The binder covers a stretch of helical surface on the hemerythrin HHE cation binding domain protein from Chrysiogenaceae, where acidic and basic side chains surround small hydrophobic patches. It is an antibody Fv with two chains, VH and VL. All structures and binding outcomes here are computed rather than measured.

Target sequence: MALIQELIHDHKELFCLLDEVRQLGVGNETGRQKLMGAKKALLAHLEKEDRHLYPKLEQASRQDPRLGKIYSSFASEMDEISRFAVAFFEHPWEEKNRLDFARDFGKLYATLRQRISREESILYREFEKLST

Starting binder: VH: DVQLQESGPSLVKPSQTLSLTCSVTGDSDRVNFLSWIRKFPGNRLEYMGFVFLEEFTWYNPSLKSRISITRDTSKNQYYLDLNSVTTEDTATYYCANLFRGYWGQGTLVTVSA VL: DIVLTQSPATLSVTPGNSVSLSCRASQSAYRYSHWYQQKSHESPRLLIKYASTLISGIPSRFSGSGSGTDFTLSINSVETEDFGMYFCQQSVGGPTTFGGGTKLEIK

Folding the sequences together gives this model.
Amino acid sequence: MALIQELIHDHKELFCLLDEVRQLGVGNETGRQKLMGAKKALLAHLEKEDRHLYPKLEQASRQDPRLGKIYSSFASEMDEISRFAVAFFEHPWEEKNRLDFARDFGKLYATLRQRISREESILYREFEKLST
Amino acid sequence: DVQLQESGPSLVKPSQTLSLTCSVTGDSDRVNFLSWIRKFPGNRLEYMGFVFLEEFTWYNPSLKSRISITRDTSKNQYYLDLNSVTTEDTATYYCANLFRGYWGQGTLVTVSA
Amino acid sequence: DIVLTQSPATLSVTPGNSVSLSCRASQSAYRYSHWYQQKSHESPRLLIKYASTLISGIPSRFSGSGSGTDFTLSINSVETEDFGMYFCQQSVGGPTTFGGGTKLEIK
Repeated sequence: MALIQELIHDHKELFCLLDEVRQLGVGNETGRQKLMGAKKALLAHLEKEDRHLYPKLEQASRQDPRLGKIYSSFASEMDEISRFAVAFFEHPWEEKNRLDFARDFGKLYATLRQRISREESILYREFEKLST
Repeated sequence: DVQLQESGPSLVKPSQTLSLTCSVTGDSDRVNFLSWIRKFPGNRLEYMGFVFLEEFTWYNPSLKSRISITRDTSKNQYYLDLNSVTTEDTATYYCANLFRGYWGQGTLVTVSA
Repeated sequence: DIVLTQSPATLSVTPGNSVSLSCRASQSAYRYSHWYQQKSHESPRLLIKYASTLISGIPSRFSGSGSGTDFTLSINSVETEDFGMYFCQQSVGGPTTFGGGTKLEIK
């Protein structure tokens, strides 16, 4: 209960930070600081899932092949998306490359939005079923 | 399952471009993230770069000016180009989807005059 | 870059005994540390991801622990097939990096 609500709240906070970065741009220190804040927020959120969500799903998946396929797909996708996100956040963005920033930010934003929608509609619902 | 296999020359001369191909077979729809890694003599591993969803590439800063990673989805192939090689680029080269645990067999490339 | 230091460089063990391999990171990697095995003439094989999550198909004698900067791979009752190189990897830094490896060999 509290875990899933907390995770959904984390998603909203992450997108608030990302929206602020989009508005501020990366041609100034405030925007770049917000971008590093988004990195920290994402990694903290993922650690929470790794500590409290995925171990329970992994354990249950040993006796449920359907859940195993879901768990494996989401876990691998999380790895790929987090690697993409870290690479994006660590890039030395400046005013001179703001067109590249806008393009790659758009890809990241869309990727995260799609992933989060699937987490909330599929993965988190499967987790809640385990609490019966 | 997914299988990855590297192919390309085993010997390249200094100053040339090293070009390798990674072929993906099996359940290839599961390969959205492809990395290149190399292992030097002495067992040191270096992560070279990746391509994600055909659209985003990242290169290790140590290689950024010399490396290119590309994909041909019609052939299920990924390509590594490393320009201006020296003997220090002698290594076994792997393509991998690290997070799903799929690695190619590796191909040894020797850079020698 | 985050530097991963593995110790010991070589670990000699009699089959049946248990061992622990260490990986230390120069900065926090949180739980984003992974362990690979590489036997002679083979490609690396993922054993553990996220410090402690055992990969499907890997024997239960393998386990991982740690977070932050200190990570451990444990092998209970080493079998002859376990000898080879072991590498840790972190995936939180700009470049992902690997440790220098630990060679597990027969005593």

Numbering runs sequentially along each chain, not by an antibody scheme. Binder residues are marked VH or VL, and all others belong to the target. At the start, VL lies over target L43, E47, D50 and D79, VH covers E80, I81, F84, A87 and K107, and both reach R83. Each trial mutates the parent sequence, meaning the best design so far.

## Trial 1

Q: Is the variant with VH E54N and VL Y32R predicted to bind more strongly or more weakly than the parent sequence?

A: Far more strongly, and both mutations are kept. In CDR-L1, VL Y32 hydrogen-bonds to the backbone of target L43 and E47. Arginine instead forms salt bridges with D50 and D79, replacing those made by VL R31 and VL K49. One cation joining two acids plausibly explains the gain, since VH position 54 makes no steady contact either way, but the mutations are not tested separately.

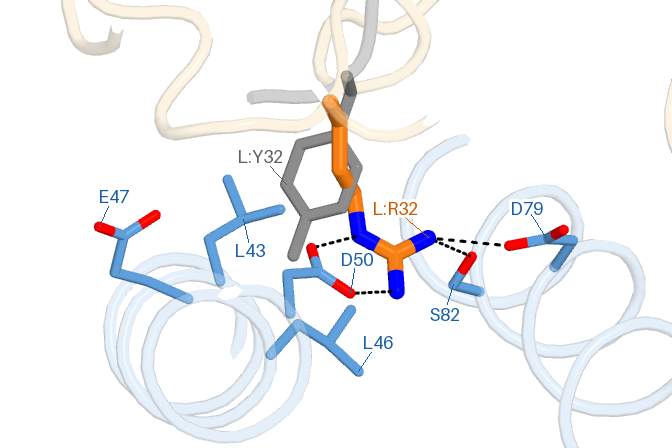
VL Y32R, with the old side chain gray, the new one orange, and target residues including D50 and D79 blue. These views use one predicted model apiece and draw its polar contacts as dashes; the text follows the consensus of the predictions, so the two can differ.

## Trial 2

Q: Is it correct that VH F33L with VH E55R outperforms the parent sequence in predicted binding?

A: No, it underperforms. Leucine at VH 33 still rests against target E80 and R83. In CDR-H2, however, VH E55 gives up its salt bridge to K107, and arginine puts a positive charge beside that lysine. Repulsion is a likely cause, though the lost ring may also matter.

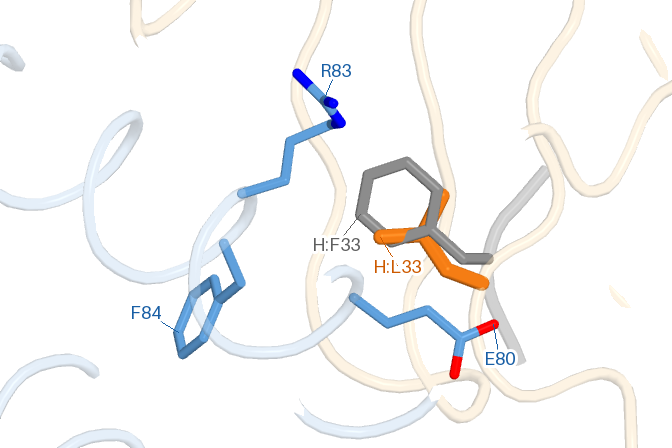
VH F33L beside target E80, R83 and F84.

## Trial 3

Q: What impact do VL R32A and VL P95I have on predicted binding strength?

A: It falls sharply, and the variant cannot be placed reliably on the target. Alanine cannot make the salt bridges from VL R32 to D50 and D79, whereas VL P95 only grazes R83. Losing the arginine is the likelier cause, although replacing proline could reshape CDR-L3.

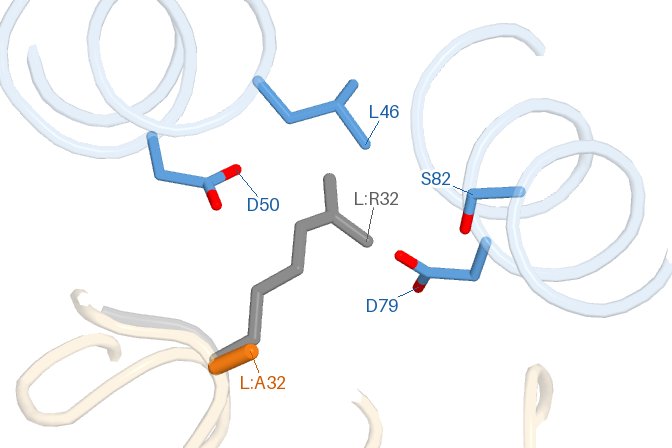
VL R32A laid onto the earlier design's pose, near target L46, D50 and D79.

## Trial 4

Q: Do VH V31I and VL T96F give a stronger or weaker predicted binder than the parent sequence?

A: Stronger, and both are carried forward. In CDR-L3, VL T96 hardly reaches target R83, while phenylalanine packs against it. An aromatic ring suits arginine's flat, charged end, which may explain the gain. VH position 31 has no steady contact before or after, but an indirect contribution remains possible.

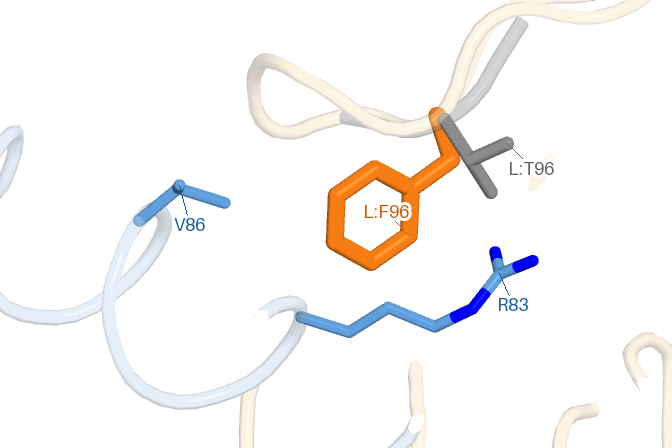
VL T96F beside target R83 and V86.

## Trial 5

Q: Is the variant with VL Y30M and VL S91Q expected to outperform the parent sequence?

A: No, it is expected to bind more weakly. Methionine at VL 30 touches target L43 and E47 as tyrosine does, and glutamine at VL 91 loses a marginal contact with R83. Several VH contacts also rearrange. These changes do not single out a cause.

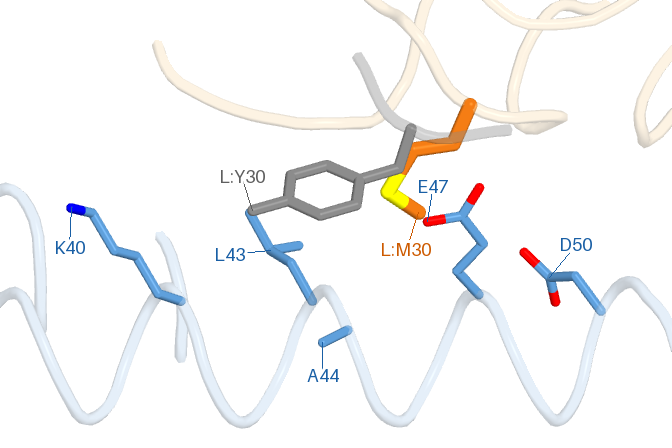
VL Y30M beside target L43, A44 and E47.

## Trial 6

Q: How do VL R32Y and VL V92M affect modelled binding strength?

A: It decreases greatly, and the binder shifts on the target. VL R32 has a salt bridge to D50 and a hydrogen bond to S82, but tyrosine only brushes E47 and D50. Methionine at VL 92 loses valine's packing against L43. Either loss could contribute.

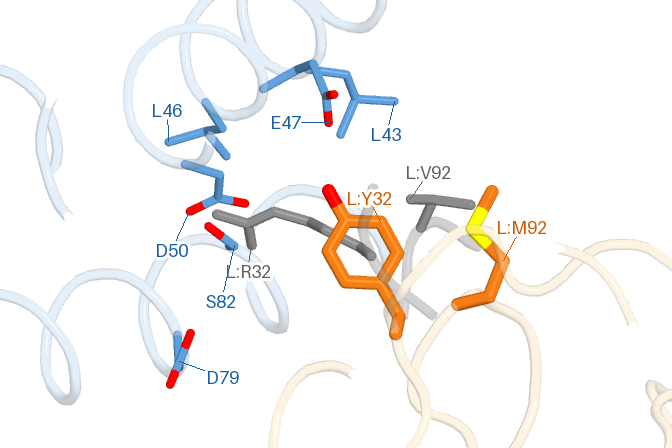
VL R32Y and VL V92M near target L43, E47, D50 and S82.

## Trial 7

Q: Is the VL Y30V variant a stronger or weaker predicted binder than the parent sequence?

A: Weaker. Tyrosine in this CDR-L1 position lies across both target L43 and E47, while the shorter valine reaches only E47. The ring probably helps by covering the hydrophobic leucine.

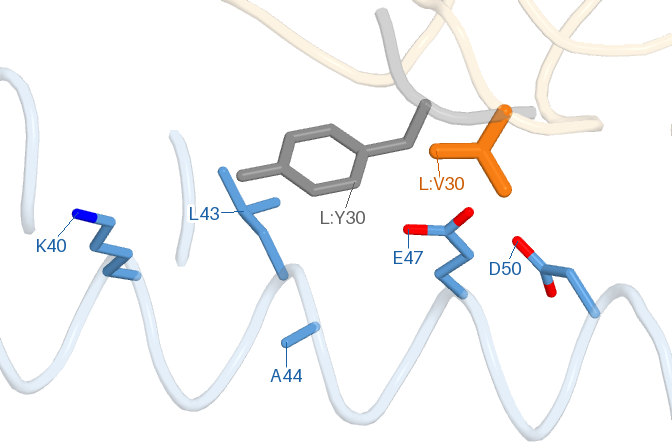
VL Y30V beside target L43, A44 and E47.

## Trial 8

Q: Is it correct that VL S91E improves on the parent sequence in computed binding?

A: No, it does far worse. VL S91 sits just within reach of target R83, so glutamate might seem a natural partner. Instead the binder shifts, and the glutamate pairs with K107. The original arrangement may have no room for a longer, charged side chain, and a new salt bridge need not mean a better interface.

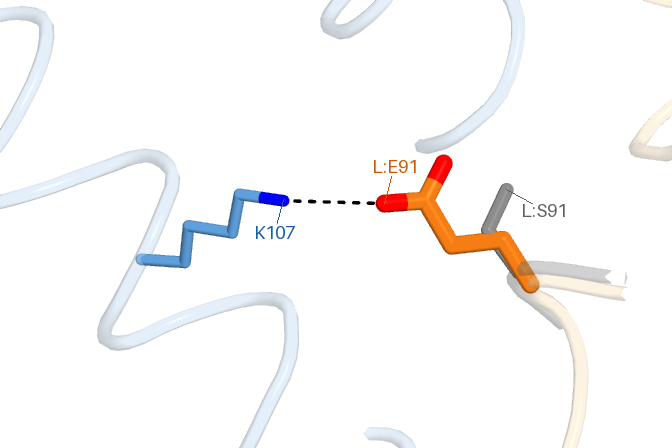
VL S91E with target K107, the old binder laid onto the new pose.

## Trial 9

Q: What is the impact of VH F50H and VL S91A on predicted binding strength?

A: It drops steeply. In CDR-H2, VH F50 packs against target F84 and A87, whereas the more polar histidine merely skims A87. Alanine at VL 91 stays marginal, and VL H34 gains a hydrogen bond to R83. Lost hydrophobic packing is a plausible cause, though the serine's share is unknown.

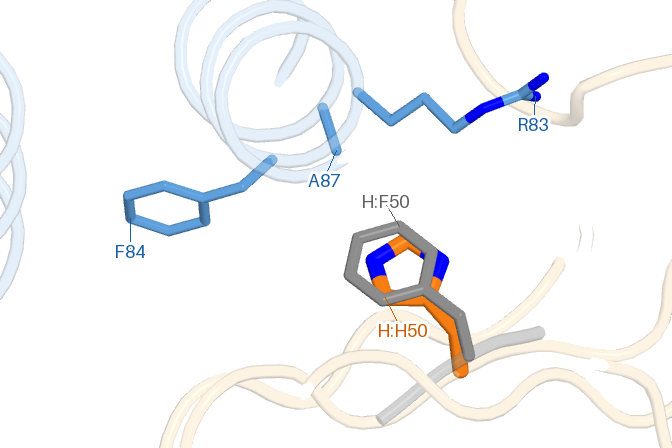
VH F50H beside target R83, F84 and A87.

## Trial 10

Q: With VL R32Y and VL G94A, is binding predicted to be stronger or weaker than for the parent sequence?

A: Much weaker. Tyrosine at VL 32 settles against target L43, without arginine's bonds to D50 and S82. Alanine at VL 94 touches A87 but loses glycine's backbone hydrogen bond to E90. Both trade polar bonds for packing, and the result again suggests that the acidic patch favors arginine.

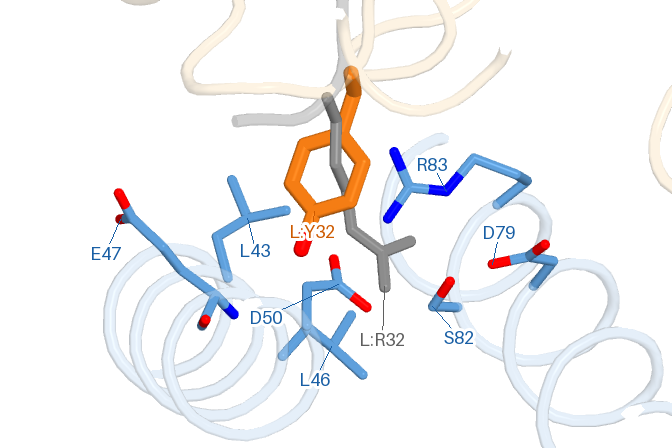
VL R32Y near target L43, D50, D79 and S82.

## Trial 11

Q: Does VH W58R outperform the parent sequence in modelled binding?

A: No, it falls far short. Both side chains pack against target A87, so the contacts alone do not explain the drop. Tryptophan's broad, rigid ring may cover this nonpolar spot, or support CDR-H2, better than a flexible cation can.

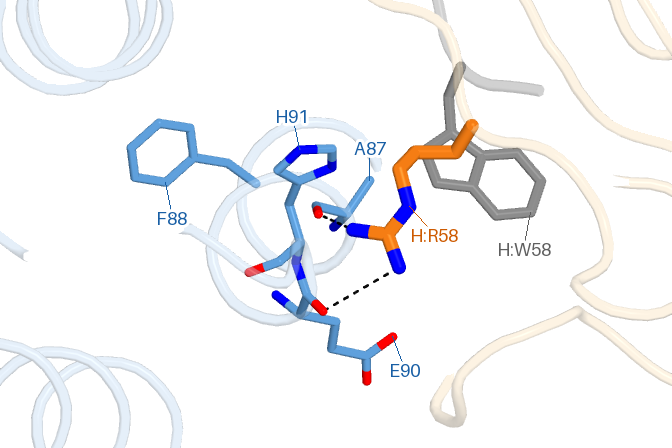
VH W58R beside target A87, F88, E90 and H91.

## Trial 12

Q: What does VH N32D do to predicted binding strength?

A: It leaves it about the same, and the mutation is not kept. In CDR-H1, VH N32 makes only glancing contact with target E80. Aspartate places a like charge near that glutamate, but any repulsion seems small or offset, perhaps by a hydrogen bond gained between VH N97 and E80.

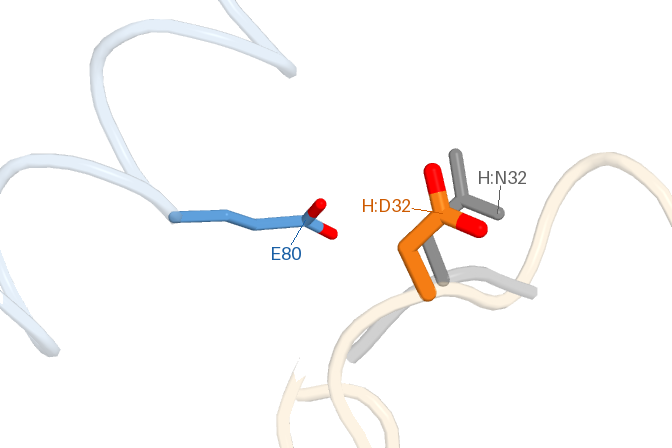
VH N32D beside target E80.

## Trial 13

Q: Do VH N32D and VH F99R make a stronger or weaker predicted binder than the parent sequence?

A: Far weaker, with no trustworthy model of the complex. In CDR-H3, VH F99 lies against target A75, S76 and D79. Because VH N32D alone is about neutral, the arginine, alone or in combination, is probably responsible. Nearby acids evidently do not guarantee that a long cation will fit.

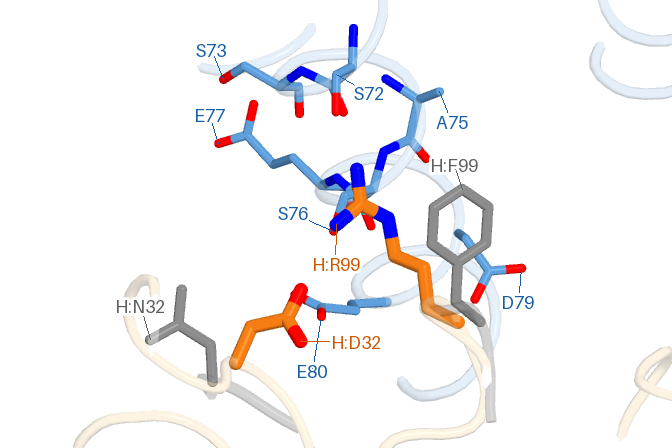
VH F99R and VH N32D laid onto the earlier design's pose, near target S76, D79 and E80.

## Trial 14

Q: Is it correct that VH F99A outperforms the parent sequence in predicted binding?

A: Yes, and it joins the parent sequence. Alanine keeps the contact with target D79 and gives up A75 and S76. Meanwhile VH N97 gains a hydrogen bond to E80, and VH R100 comes to rest on S76. A small side chain may let its CDR-H3 neighbors sit better against the helix.

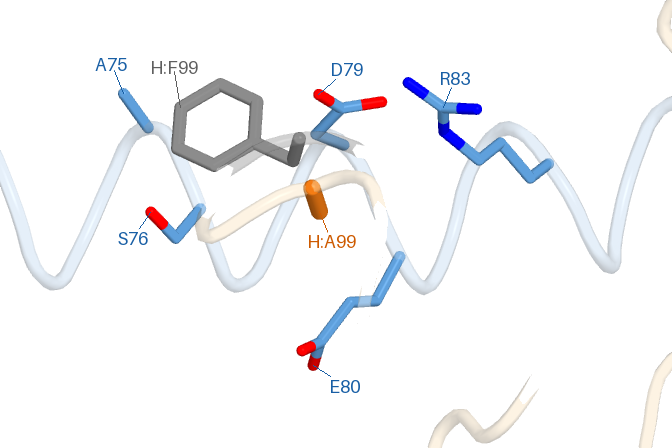
VH F99A beside target A75, S76, D79 and E80.

## Trial 15

Q: How do VH I31H and VL G93Y change computed binding strength?

A: It decreases. VH position 31 still has no steady contact, and tyrosine at VL 93 only skirts target K39, V86 and E90 despite its size. Elsewhere, VL Y50 loses its hydrogen bond to D79. Glycine may suit the shape of CDR-L3, but the contacts leave the cause open.

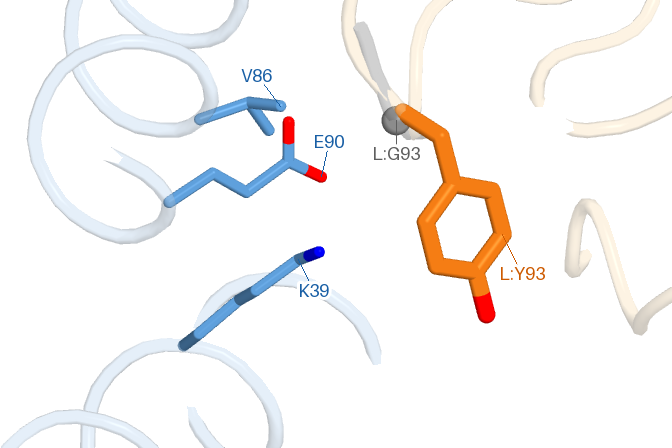
VL G93Y near target K39, V86 and E90.

## Trial 16

Q: Is the variant with VH L98W and VH R100Q expected to bind more strongly or more weakly than the parent sequence?

A: More weakly. Where VH L98 hardly meets target R83, tryptophan packs against D79 and R83 and hydrogen-bonds to D79. Glutamine at VH 100, however, loses arginine's salt bridge to E80 and its contact with S76. That loss may outweigh the gains, or the tryptophan may itself crowd the loop.

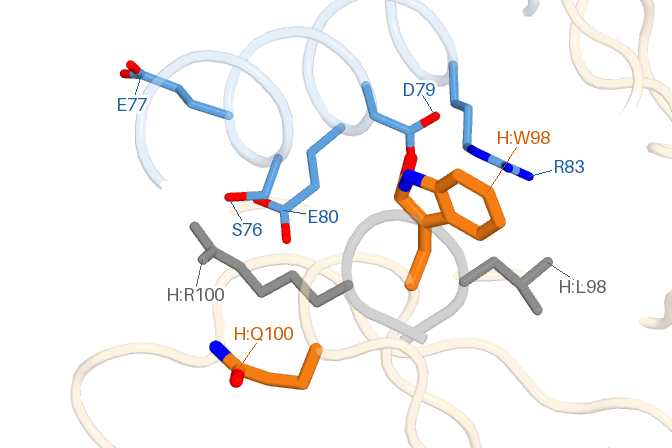
VH R100Q and VH L98W beside target S76, D79, E80 and R83.

## Trial 17

Q: Is VH A99L predicted to outperform the parent sequence?

A: No, it underperforms. Leucine touches target D79 just as alanine does, while contacts from VH F52 to I81 and VL Y30 to A44 disappear. Together with the phenylalanine and arginine results, this suggests that bulk at VH 99 disturbs how the binder sits.

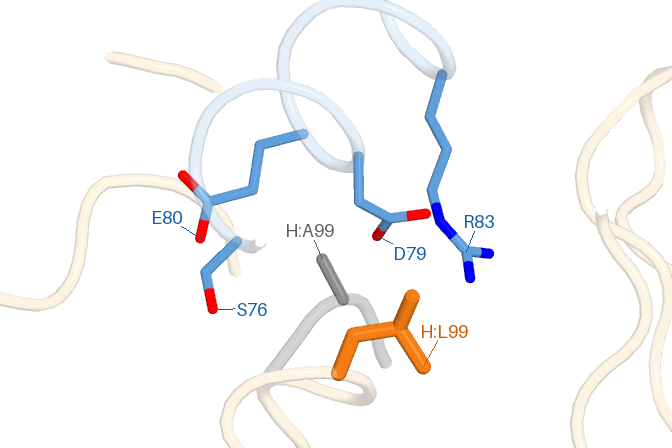
VH A99L beside target S76, D79, E80 and R83.

## The resulting design

The best design comes from trial 14 and is predicted to bind far better than the start, with a confidently modelled interface. It carries VH V31I, VH E54N, VH F99A, VL Y32R and VL T96F.

Final sequence: VH: DVQLQESGPSLVKPSQTLSLTCSVTGDSDRINFLSWIRKFPGNRLEYMGFVFLNEFTWYNPSLKSRISITRDTSKNQYYLDLNSVTTEDTATYYCANLARGYWGQGTLVTVSA VL: DIVLTQSPATLSVTPGNSVSLSCRASQSAYRRSHWYQQKSHESPRLLIKYASTLISGIPSRFSGSGSGTDFTLSINSVETEDFGMYFCQQSVGGPFTFGGGTKLEIK

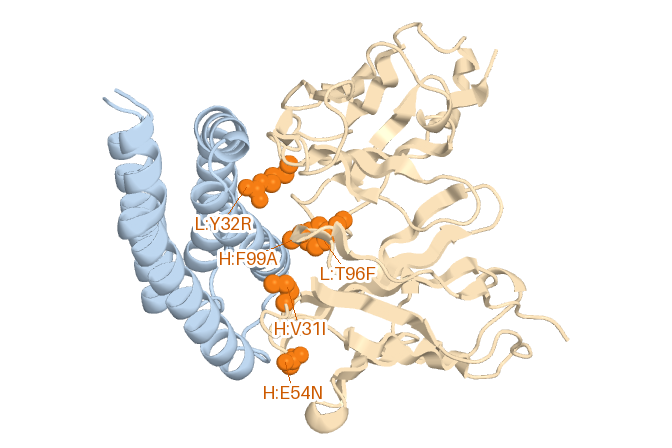
The whole final complex, with the target pale blue, the binder pale orange and side chains that differ from the start as orange spheres.

The predictions favor charges placed against specific partners. The clearest is arginine at VL 32, between target D50 and D79: although it is never changed alone, every variant that removes it fares far worse. Paired mutations also give more tentative support to an acid at VH 55 facing K107 and arginine at VH 100 facing E80.

Around these salt bridges, the predictions favor aromatic packing, with VL Y30 on L43 and E47, VH W58 on A87, and probably VH F50 on A87 and VL F96 on R83 and V86. Small residues matter too, with alanine the best tried at VH 99 and serine worth keeping at VL 91. They argue against bulk at VH 99, glutamate at VL 91, arginine at VH 58, and trading the interface's rings for shorter or more polar side chains at VL 30 and VH 50.